# Substitutions in an antibody Fv against a Flavobacterium DUF6150 family protein

The starting design was an antibody Fv that sat on a patch of loops, strands and helical segments in a DUF6150 family protein from Flavobacterium. All structures and binding outcomes described here were predicted by computation, and none was measured.

Target sequence (possibly a single domain): MKKILFTTCFLISFCGYSQEYHIDNTNINSFKVYEVNAPEQADVFVFFVKNKGQINKKYCWFIGKRTATSSPIRYVYFPQQADLKIYRVKIKEQAGYKKGG

Starting design: VH: EVTLKESGPALVKPTQTLTLTCTFSGFSLSTDESGVGWIRQPPGKALEWLANIYFKDFKYYNPSLKNRLTISKDTSKNQVVLTMTNMDPVDTATYYCARIGEGRLGVWGQGTMVTVSS VL: DIQMTQSPSSLSASVGDRVTITCLASEDIYDLLAWYQQKPGKAPKLLIYAADNLQSGVPSRFSGSGSGTDYTLTISSLQPEDFATYYCQQHKKSIWTFGGGTKVEIK

This is the structural model for those sequences.
């Protein structure tokens, strides 16, 4: 009972994650990423969309100008500083791979 | 003050393995959020990135050379070692190590010229 | 891999001229770009980091600009000591790439 409720709350928190970002390299609270060139080195696969209207699932990211709904993101200089190491994919259906685990 | 110095053979024969050592001071790969990169430059040609090693032993290689390159560190000696197998005359270059700080190569060694010939 | 196309490959200019060097990335690199100066027989020296931040000790006549895929190094008033080759470099991805270089010759 509590285990199911806790799992649901965790999923809701994850689903509340913004997929719309703006680059802010000076903000200490920016979400930190490091982009790798090989899928085996990444934590998750990300598909980049051309506008925020194309966001239709988690890890389908739009990076654009700062807006009221965008969250700050920063490409960090060291892989150890990243909250997430990402691999860019060319097929939207592959977004989120490796996080399924 | 941060300093780096490359050491290794000046002459290598084709097919041999090159081992280069970068000895540095003024920072530590065990306690600092830092890294060391290797870059080479053939005479009269552009800079070519080879490999990076970061604190906590993250490593990345130039994919055109990754089967030939190995990078390692000895944090107790403040050294980074680059090994490159199956050397060829086209690998003749000046080899540099440089400190990676804030995602940039801010301090470079003086470089060491490596000639590959029979 | 991200390709970095640098232009021109060489140029000649007079002391006092404004010099502009461009670097084009094959994809958006989000200002994760550095500029280096290399004088003959010496190691490269960092000039600009994060596209537009002047490294400590670099003269204010050097500046960086650009965004997305298009980046520019400008020397506002060329000096005799600026004879060098200039390189751009991206670090957006784990595999780093340099531009082909721009040789600046002073008449």
């Amino acid at each position: 009972m509590k285990k199911i409720l806790f799992t649901t709350c965790f999923l809701i928190s994850f689903c509340g994650y913004s997929q719309e970002y703006h680059i802010d390299n000076t903000n200490i609270n920016s979400f930190k990423v490091y982009e790798v060139n090989a899928p085996e080195q990444a934590d998750v696969f990300v598909f980049f969309v051309k506008n925020k209207g194309q966001i239709n699932k988690k890890y389908c990211w739009f990076i654009g100008k700062r807006t009221a709904t965008s969250s700050p993101i920063r490409y960090v200089y060291f892989p150890q500083q990243a909250d997430l190491k990402i691999y860019r994919v060319k097929i939207k259906e592959q977004a989120g791979y490796k996080k399924g685990g | 003050e941060v300093t780096l110095k490359e050491s290794g053979p000046a002459l290598v024969k084709p097919t041999q393995t090159l081992t280069l050592t970068c000895t540095f001071s003024g920072f530590s790969l065990s306690t600092d959020e830092s890294g060391v990169g290797w870059i080479r430059q053939p005479p009269g040609k552009a800079l070519e990135w080879l490999a990076n090693i970061y604190f906590k032993d993250f490593k990345y290689y130039n994919p055109s050379l990754k089967n030939r390159l190995t990078i390692s560190k000895d944090t107790s000696k403040n050294q980074v070692v680059l090994t490159m197998t199956n050397m060829d005359p086209v690998d003749t270059a000046t080899y540099y190590c440089a400190r990676i700080g804030e995602g940039r190569l801010g301090v470079w060694g003086q470089g060491t010229m490596v000639t590959v010939s029979s | 891999d991200i390709q970095m196309t640098q232009s021109p490959s060489s140029l000649s200019a007079s002391v006092g001229d404004r010099v502009t060097i461009t670097c084009l990335a094959s994809e958006d690199i989000y200002d994760l770009l550095a500029w280096y100066q290399q004088k003959p027989g010496k190691a490269p020296k960092l000039l600009i980091y994060a596209a537009d931040n002047l490294q400590s000790g670099v003269p204010s006549r050097f500046s960086g600009s650009g965004s997305g895929t298009d980046y520019t190094l400008t020397i506002s008033s060329l000096q005799p000591e600026d004879f060098a080759t200039y390189y751009c470099q991206q670090h957006k991805k784990s595999i780093w790439t340099f531009g082909g270089g721009t040789k600046v010759e002073i008449k």

Binder residues are marked HC (heavy chain) or LC (light chain) and numbered sequentially along each chain.

In CDR-H2, HC Tyr54, Phe55, Lys56 and Phe58 covered the target's Phe78–Gln80 stretch, while HC Tyr60 lay against target Tyr34, Gln41 and Pro79. HC Glu102 in CDR-H3 met target Tyr77. In CDR-L1, LC Tyr30 and Leu32 rested on target Tyr75. CDR-L3 ran along target Tyr34–Asn37, with LC Lys92 and Lys93 forming salt bridges to Glu35.

## 1. LC Lys92Met

LC Lys92Met ranked far lower than the starting design, which remained the incumbent, or best design so far. The lysine had paired with target Glu35 and lain against Tyr75, despite the like charge of nearby Arg88. Methionine offers a similar length without the charge, but the mutant could not be placed reliably on the target, so the structural cause was uncertain.

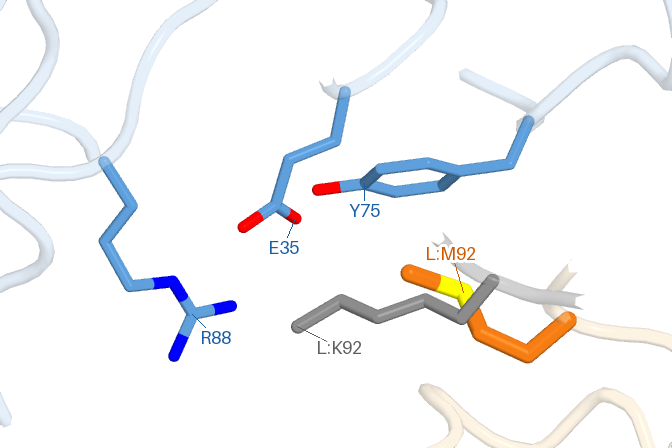
LC Lys92Met beside target Glu35, Tyr75 and Arg88, with the old side chain in gray, the new one in orange and target residues in blue. Dashes in these pictures mark polar contacts in a single prediction; the text goes by what most predictions agree on, which may be fewer bonds.

## 2. HC Tyr60Ala

HC Tyr60Ala ranked far higher and became the incumbent. Alanine gave up the tyrosine's contacts with target Tyr34, Gln41 and Pro79. Nearby, HC Phe58 left target Gln80 and Lys85 and settled against Tyr34, Val36 and Gln41. The tyrosine had probably kept that phenyl ring from a more suitable, largely nonpolar site. The gain came despite loss of the salt bridge between LC Lys92 and target Glu35.

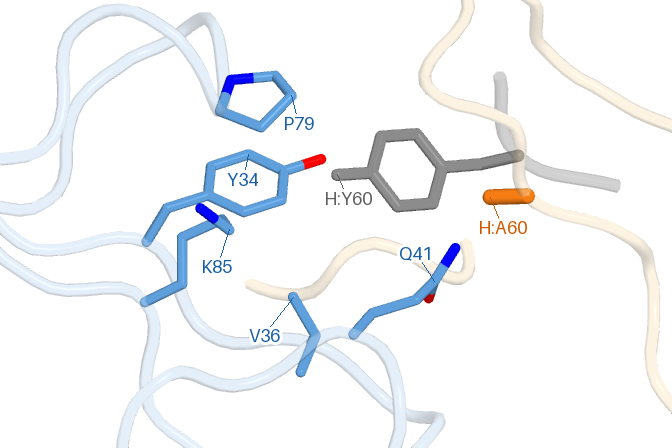
HC Tyr60Ala with target Tyr34, Val36, Gln41, Pro79 and Lys85.

## 3. HC Phe55Tyr and HC Ile100Val

Together, HC Phe55Tyr and HC Ile100Val ranked lower than the incumbent. Tyrosine preserved the packing against target Phe78 and Gln80 and the backbone hydrogen bond to Gln80. In CDR-H3, valine only grazed target Phe78, as isoleucine had. The contacts did not explain the decline.

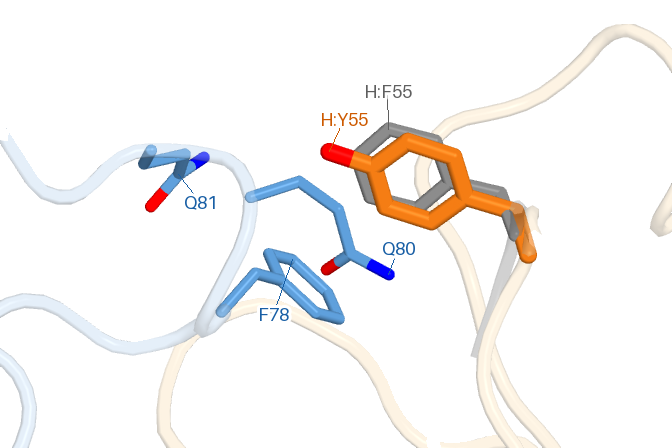
HC Phe55Tyr with target Phe78, Gln80 and Gln81.

## 4. HC Phe55Tyr and HC Gly103Arg

Pairing HC Phe55Tyr with HC Gly103Arg gave a mutant that ranked far lower. The tyrosine again kept the existing contacts, and arginine, like glycine, hardly reached target Tyr77. However, HC Glu102 lost its packing against that ring. A bulky replacement for glycine may have distorted CDR-H3, although neither substitution was tested alone.

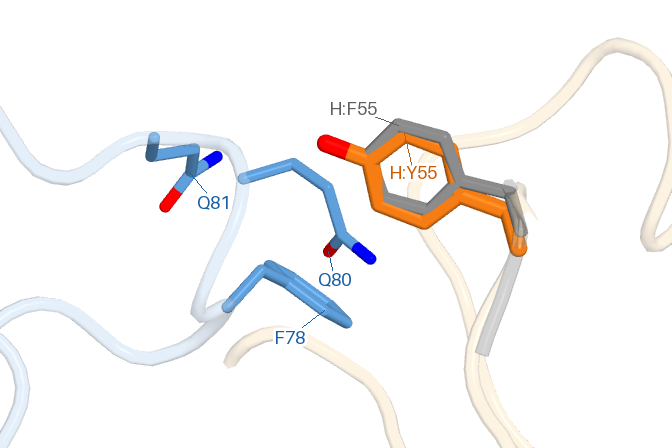
HC Phe55Tyr near target Phe78, Gln80 and Gln81.

## 5. LC Ile95Ser

LC Ile95Ser ranked higher and was carried forward. Serine still lay against target Asn37, although the backbones of LC residues 94 and 95 lost their hydrogen bonds to it. The backbone of HC Tyr61 bonded to Asn37 instead, and LC Lys92 regained its salt bridge with target Glu35. A small polar residue may have let both chains fit better around the target's asparagine.

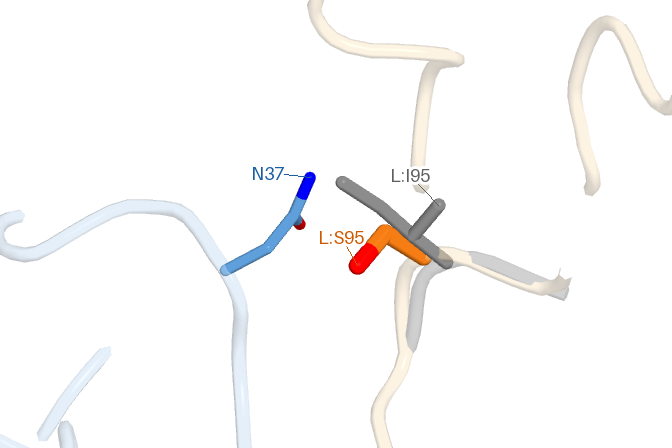
LC Ile95Ser beside target Asn37.

## 6. HC Tyr54Leu and LC Ser95Asp

The mutant carrying HC Tyr54Leu and LC Ser95Asp ranked lower. Leucine retained contact with target Phe78 and Pro79, and aspartate with Asn37, but LC Lys92 no longer paired with target Glu35. Either the missing aromatic ring or the added negative charge in a loop facing Glu35 could have been responsible.

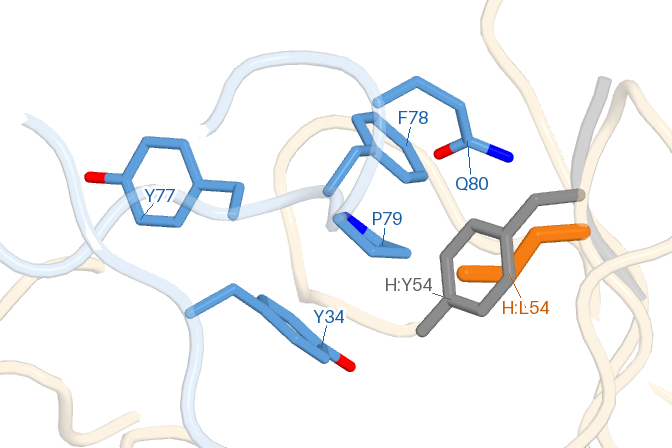
HC Tyr54Leu with target Tyr34, Tyr77, Phe78, Pro79 and Gln80.

## 7. LC Leu32Gln

LC Leu32Gln left the ranking about the same and was not retained. Leucine had rested against target Tyr75 and Tyr77, whereas glutamine only brushed them. That nonpolar contact apparently contributed little.

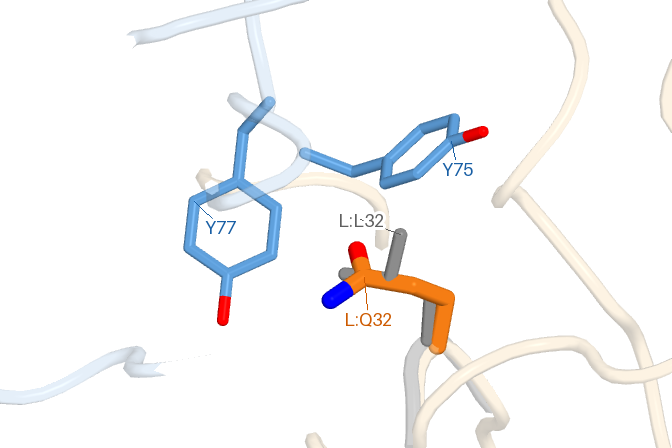
LC Leu32Gln with target Tyr75 and Tyr77.

## 8. LC Glu27Asn and LC Lys93Arg

With LC Glu27Asn and LC Lys93Arg, the design ranked lower. The glutamate had formed a salt bridge with target Arg88 while lying near Glu35, and asparagine made no lasting contact. The new arginine paired with target Glu35, but lost the lysine's contact with Asn37 and approached Arg88. Together, the substitutions plausibly left too much positive charge around that target arginine.

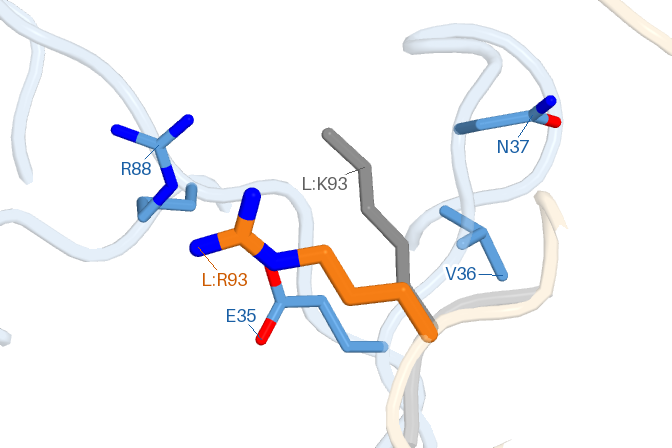
LC Lys93Arg with target Glu35, Val36, Asn37 and Arg88.

## 9. HC Ile100Leu

HC Ile100Leu ranked lower than the incumbent. Both isomers made only glancing contact with target Phe78, and HC Tyr54 even gained a hydrogen bond to target Tyr34. The contacts did not account for the result, though isoleucine's branching may have helped shape CDR-H3.

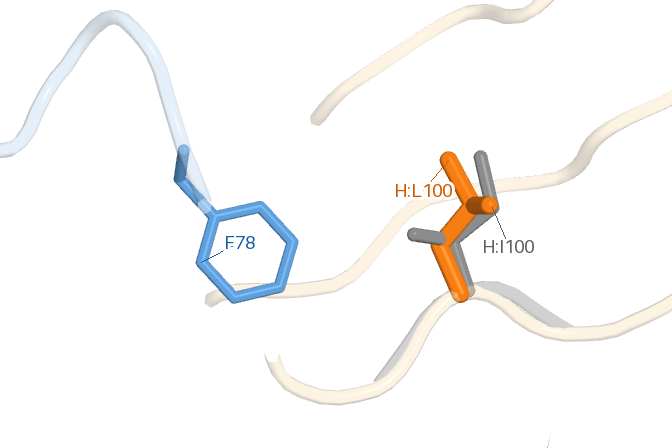
HC Ile100Leu near target Phe78.

## 10. LC Leu32Gln and LC His91Ser

Combined, LC Leu32Gln and LC His91Ser ranked higher, and both entered the incumbent. Histidine had packed against target Tyr77, which serine scarcely reached. Glutamine now lay on Tyr77 and hydrogen-bonded to the backbone of target Tyr75. Because LC Leu32Gln alone had made little difference, the smaller serine probably gave the glutamine room to form this bond. LC His91Ser was not tested separately.

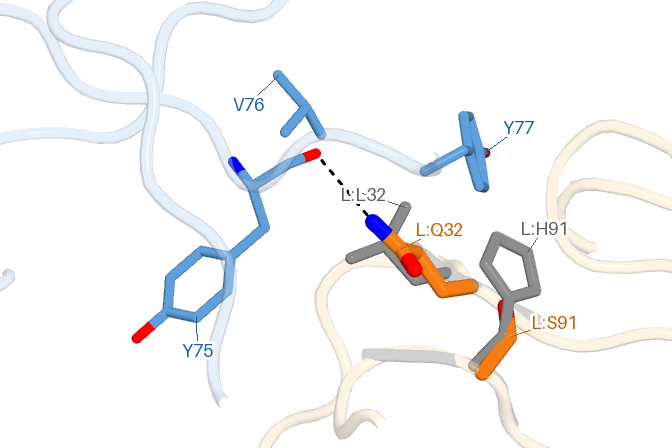
LC Leu32Gln and LC His91Ser with target Tyr75, Val76 and Tyr77.

## 11. HC Phe55Ile

HC Phe55Ile ranked about level with the incumbent, which was kept. Isoleucine maintained contact with target Gln80 but lost Phe78. HC Glu33 may have compensated, since it gained packing against target Phe78 and Gln81 and a hydrogen bond to Gln80.

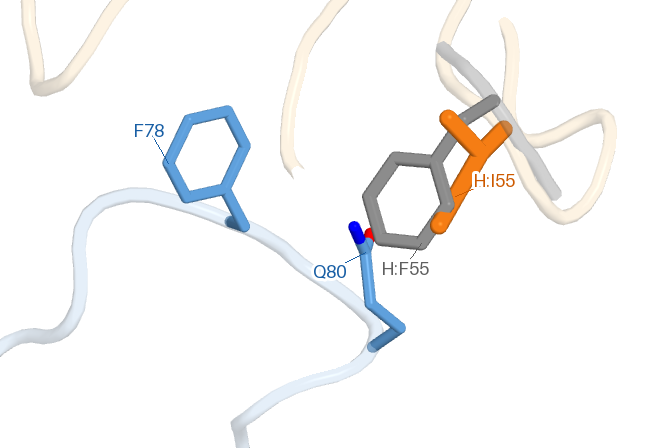
HC Phe55Ile with target Phe78 and Gln80.

## 12. HC Ile100Val and LC Ser95Thr

HC Ile100Val with LC Ser95Thr ranked lower. Valine, like isoleucine, stayed at the fringe of target Phe78. Threonine added a hydrogen bond to target Asn37, but the one from the HC Tyr61 backbone disappeared. Any cost of that exchange could not be separated from the effect of valine.

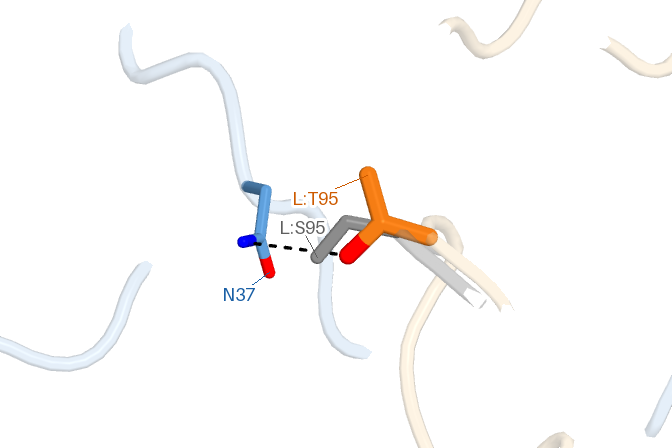
LC Ser95Thr beside target Asn37.

## 13. HC Glu102Gly

The HC Glu102Gly mutant ranked far lower. Glutamate had lain across target Tyr77 and Phe78. With glycine, the Fv shifted on the target, and this position only skimmed target Lys32, Gln81, Ala82 and Asp83. The side chain probably steadied the pose through packing, and glycine may also have loosened the loop.

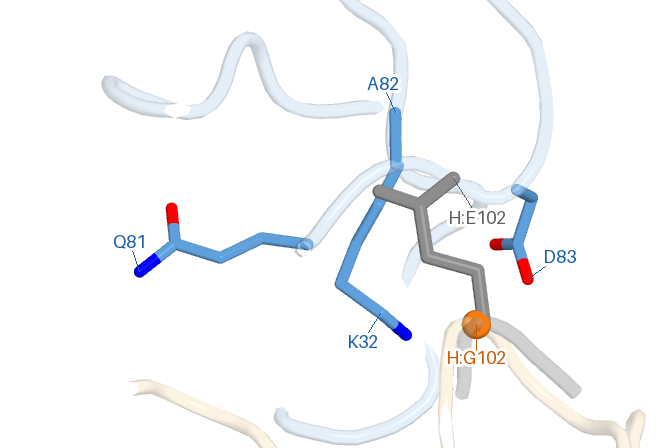
HC Glu102Gly, with the old binder overlaid on the new pose, near target Lys32, Gln81, Ala82 and Asp83.

## 14. LC Ser94Thr

LC Ser94Thr ranked far lower than the incumbent. Threonine kept the backbone pairing with target Glu35, packed more widely, and added hydrogen bonds to Tyr34 and the Glu35 backbone. However, serine's hydrogen bonds to the side chain and backbone of target Asn37 were lost, as was the contact of LC Lys93 with that residue. The extra methyl group probably redirected the hydroxyl in a tight site.

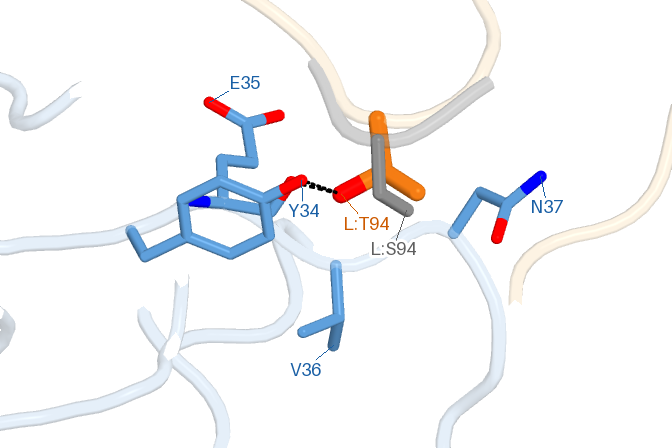
LC Ser94Thr with target Tyr34, Glu35, Val36 and Asn37.

## 15. LC Tyr30Leu

With LC Tyr30Leu, the design ranked lower. Leucine touched the same target residues, Ile23 and Tyr75, but presumably covered them less well than a broad aromatic ring.

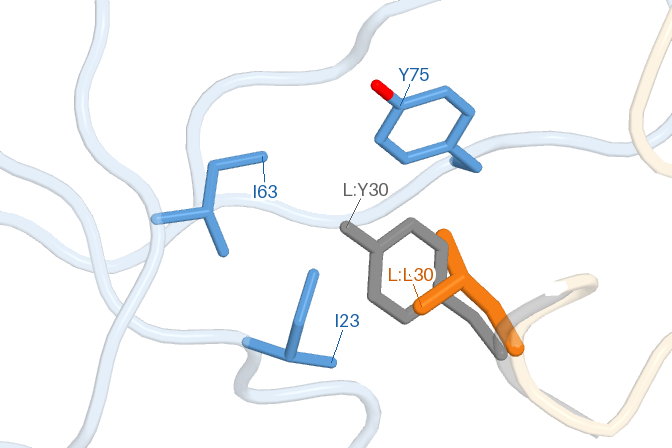
LC Tyr30Leu with target Ile23, Ile63 and Tyr75.

## 16. LC Tyr30Ser

LC Tyr30Ser ranked far lower. The tyrosine's packing gave way to marginal contact with target Ile23, Asn25 and Tyr75. The decline from tyrosine through leucine to serine suggested that this patch rewarded a large hydrophobic surface.

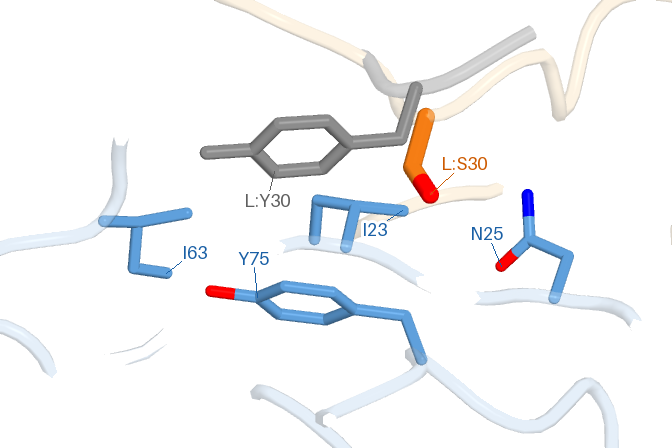
LC Tyr30Ser with target Ile23, Asn25, Ile63 and Tyr75.

## 17. LC Ser94Asn

The LC Ser94Asn mutant ranked lower. Asparagine retained the bonds to the target backbone at Glu35 and Asn37, but not the one to the Asn37 side chain. It also contacted target Val36, which HC Phe58 exchanged for Lys85. As with threonine, a larger residue seemed to disturb the fit around Asn37.

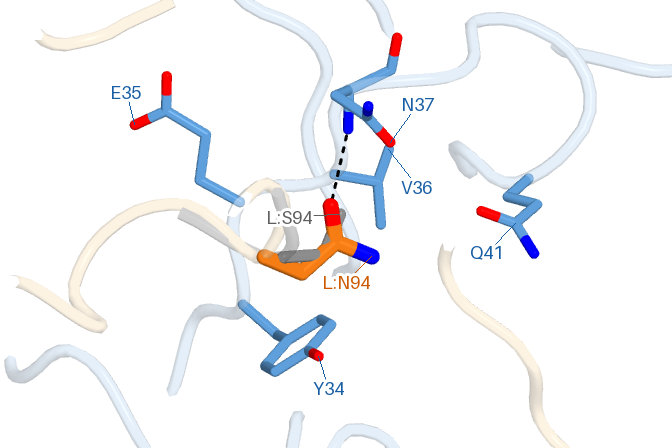
LC Ser94Asn with target Tyr34, Glu35, Val36, Asn37 and Gln41.

## 18. HC Gly101Gln

HC Gly101Gln produced no clear change in rank and was not adopted. Glycine and glutamine both had minimal contact with target Phe78, so the position appeared to tolerate the side chain without benefiting from it.

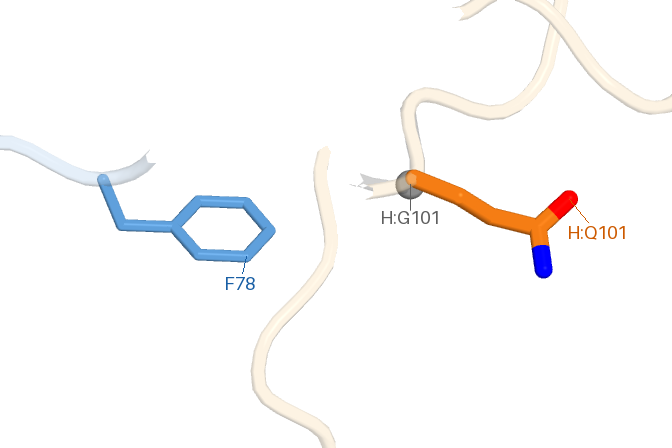
HC Gly101Gln near target Phe78.

## The final design and what the target favored

The best design was mutant 10, which carried HC Tyr60Ala, LC Leu32Gln, LC His91Ser and LC Ile95Ser. It ranked far higher than the start, and its interface was predicted with confidence.

Final design: VH: EVTLKESGPALVKPTQTLTLTCTFSGFSLSTDESGVGWIRQPPGKALEWLANIYFKDFKAYNPSLKNRLTISKDTSKNQVVLTMTNMDPVDTATYYCARIGEGRLGVWGQGTMVTVSS VL: DIQMTQSPSSLSASVGDRVTITCLASEDIYDQLAWYQQKPGKAPKLLIYAADNLQSGVPSRFSGSGSGTDYTLTISSLQPEDFATYYCQQSKKSSWTFGGGTKVEIK

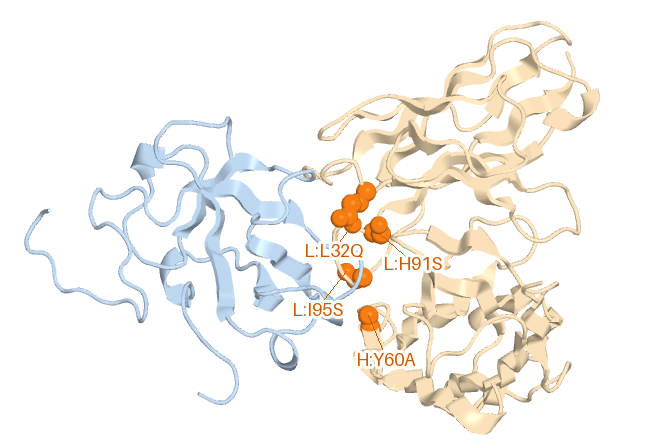
The final complex, with the target in pale blue, the binder in pale orange and side chains that differ from the start as orange spheres.

The predictions favored broad packing over the target's aromatic and aliphatic residues: a ring at LC 30 against Ile23 and Tyr75, HC Phe58 against Tyr34, Val36 and Pro79, and the long side chain of HC Glu102 across Tyr77 and Phe78. Along the polar stretch, they favored LC Lys92 near target Glu35, with LC Ser94 and Ser95 at Asn37. Small residues at HC 60 and LC 91 appeared to make room for HC Phe58 and LC Gln32, respectively.

Changes to avoid, on these predictions, were enlarging LC Ser94, shrinking LC Tyr30 or HC Glu102, and replacing LC Lys92 with methionine. Every mutant that altered HC Ile100 also ranked lower. Double mutants gave less certain warnings against bulk at HC 103, negative charge at LC 95 and excess positive charge near target Arg88.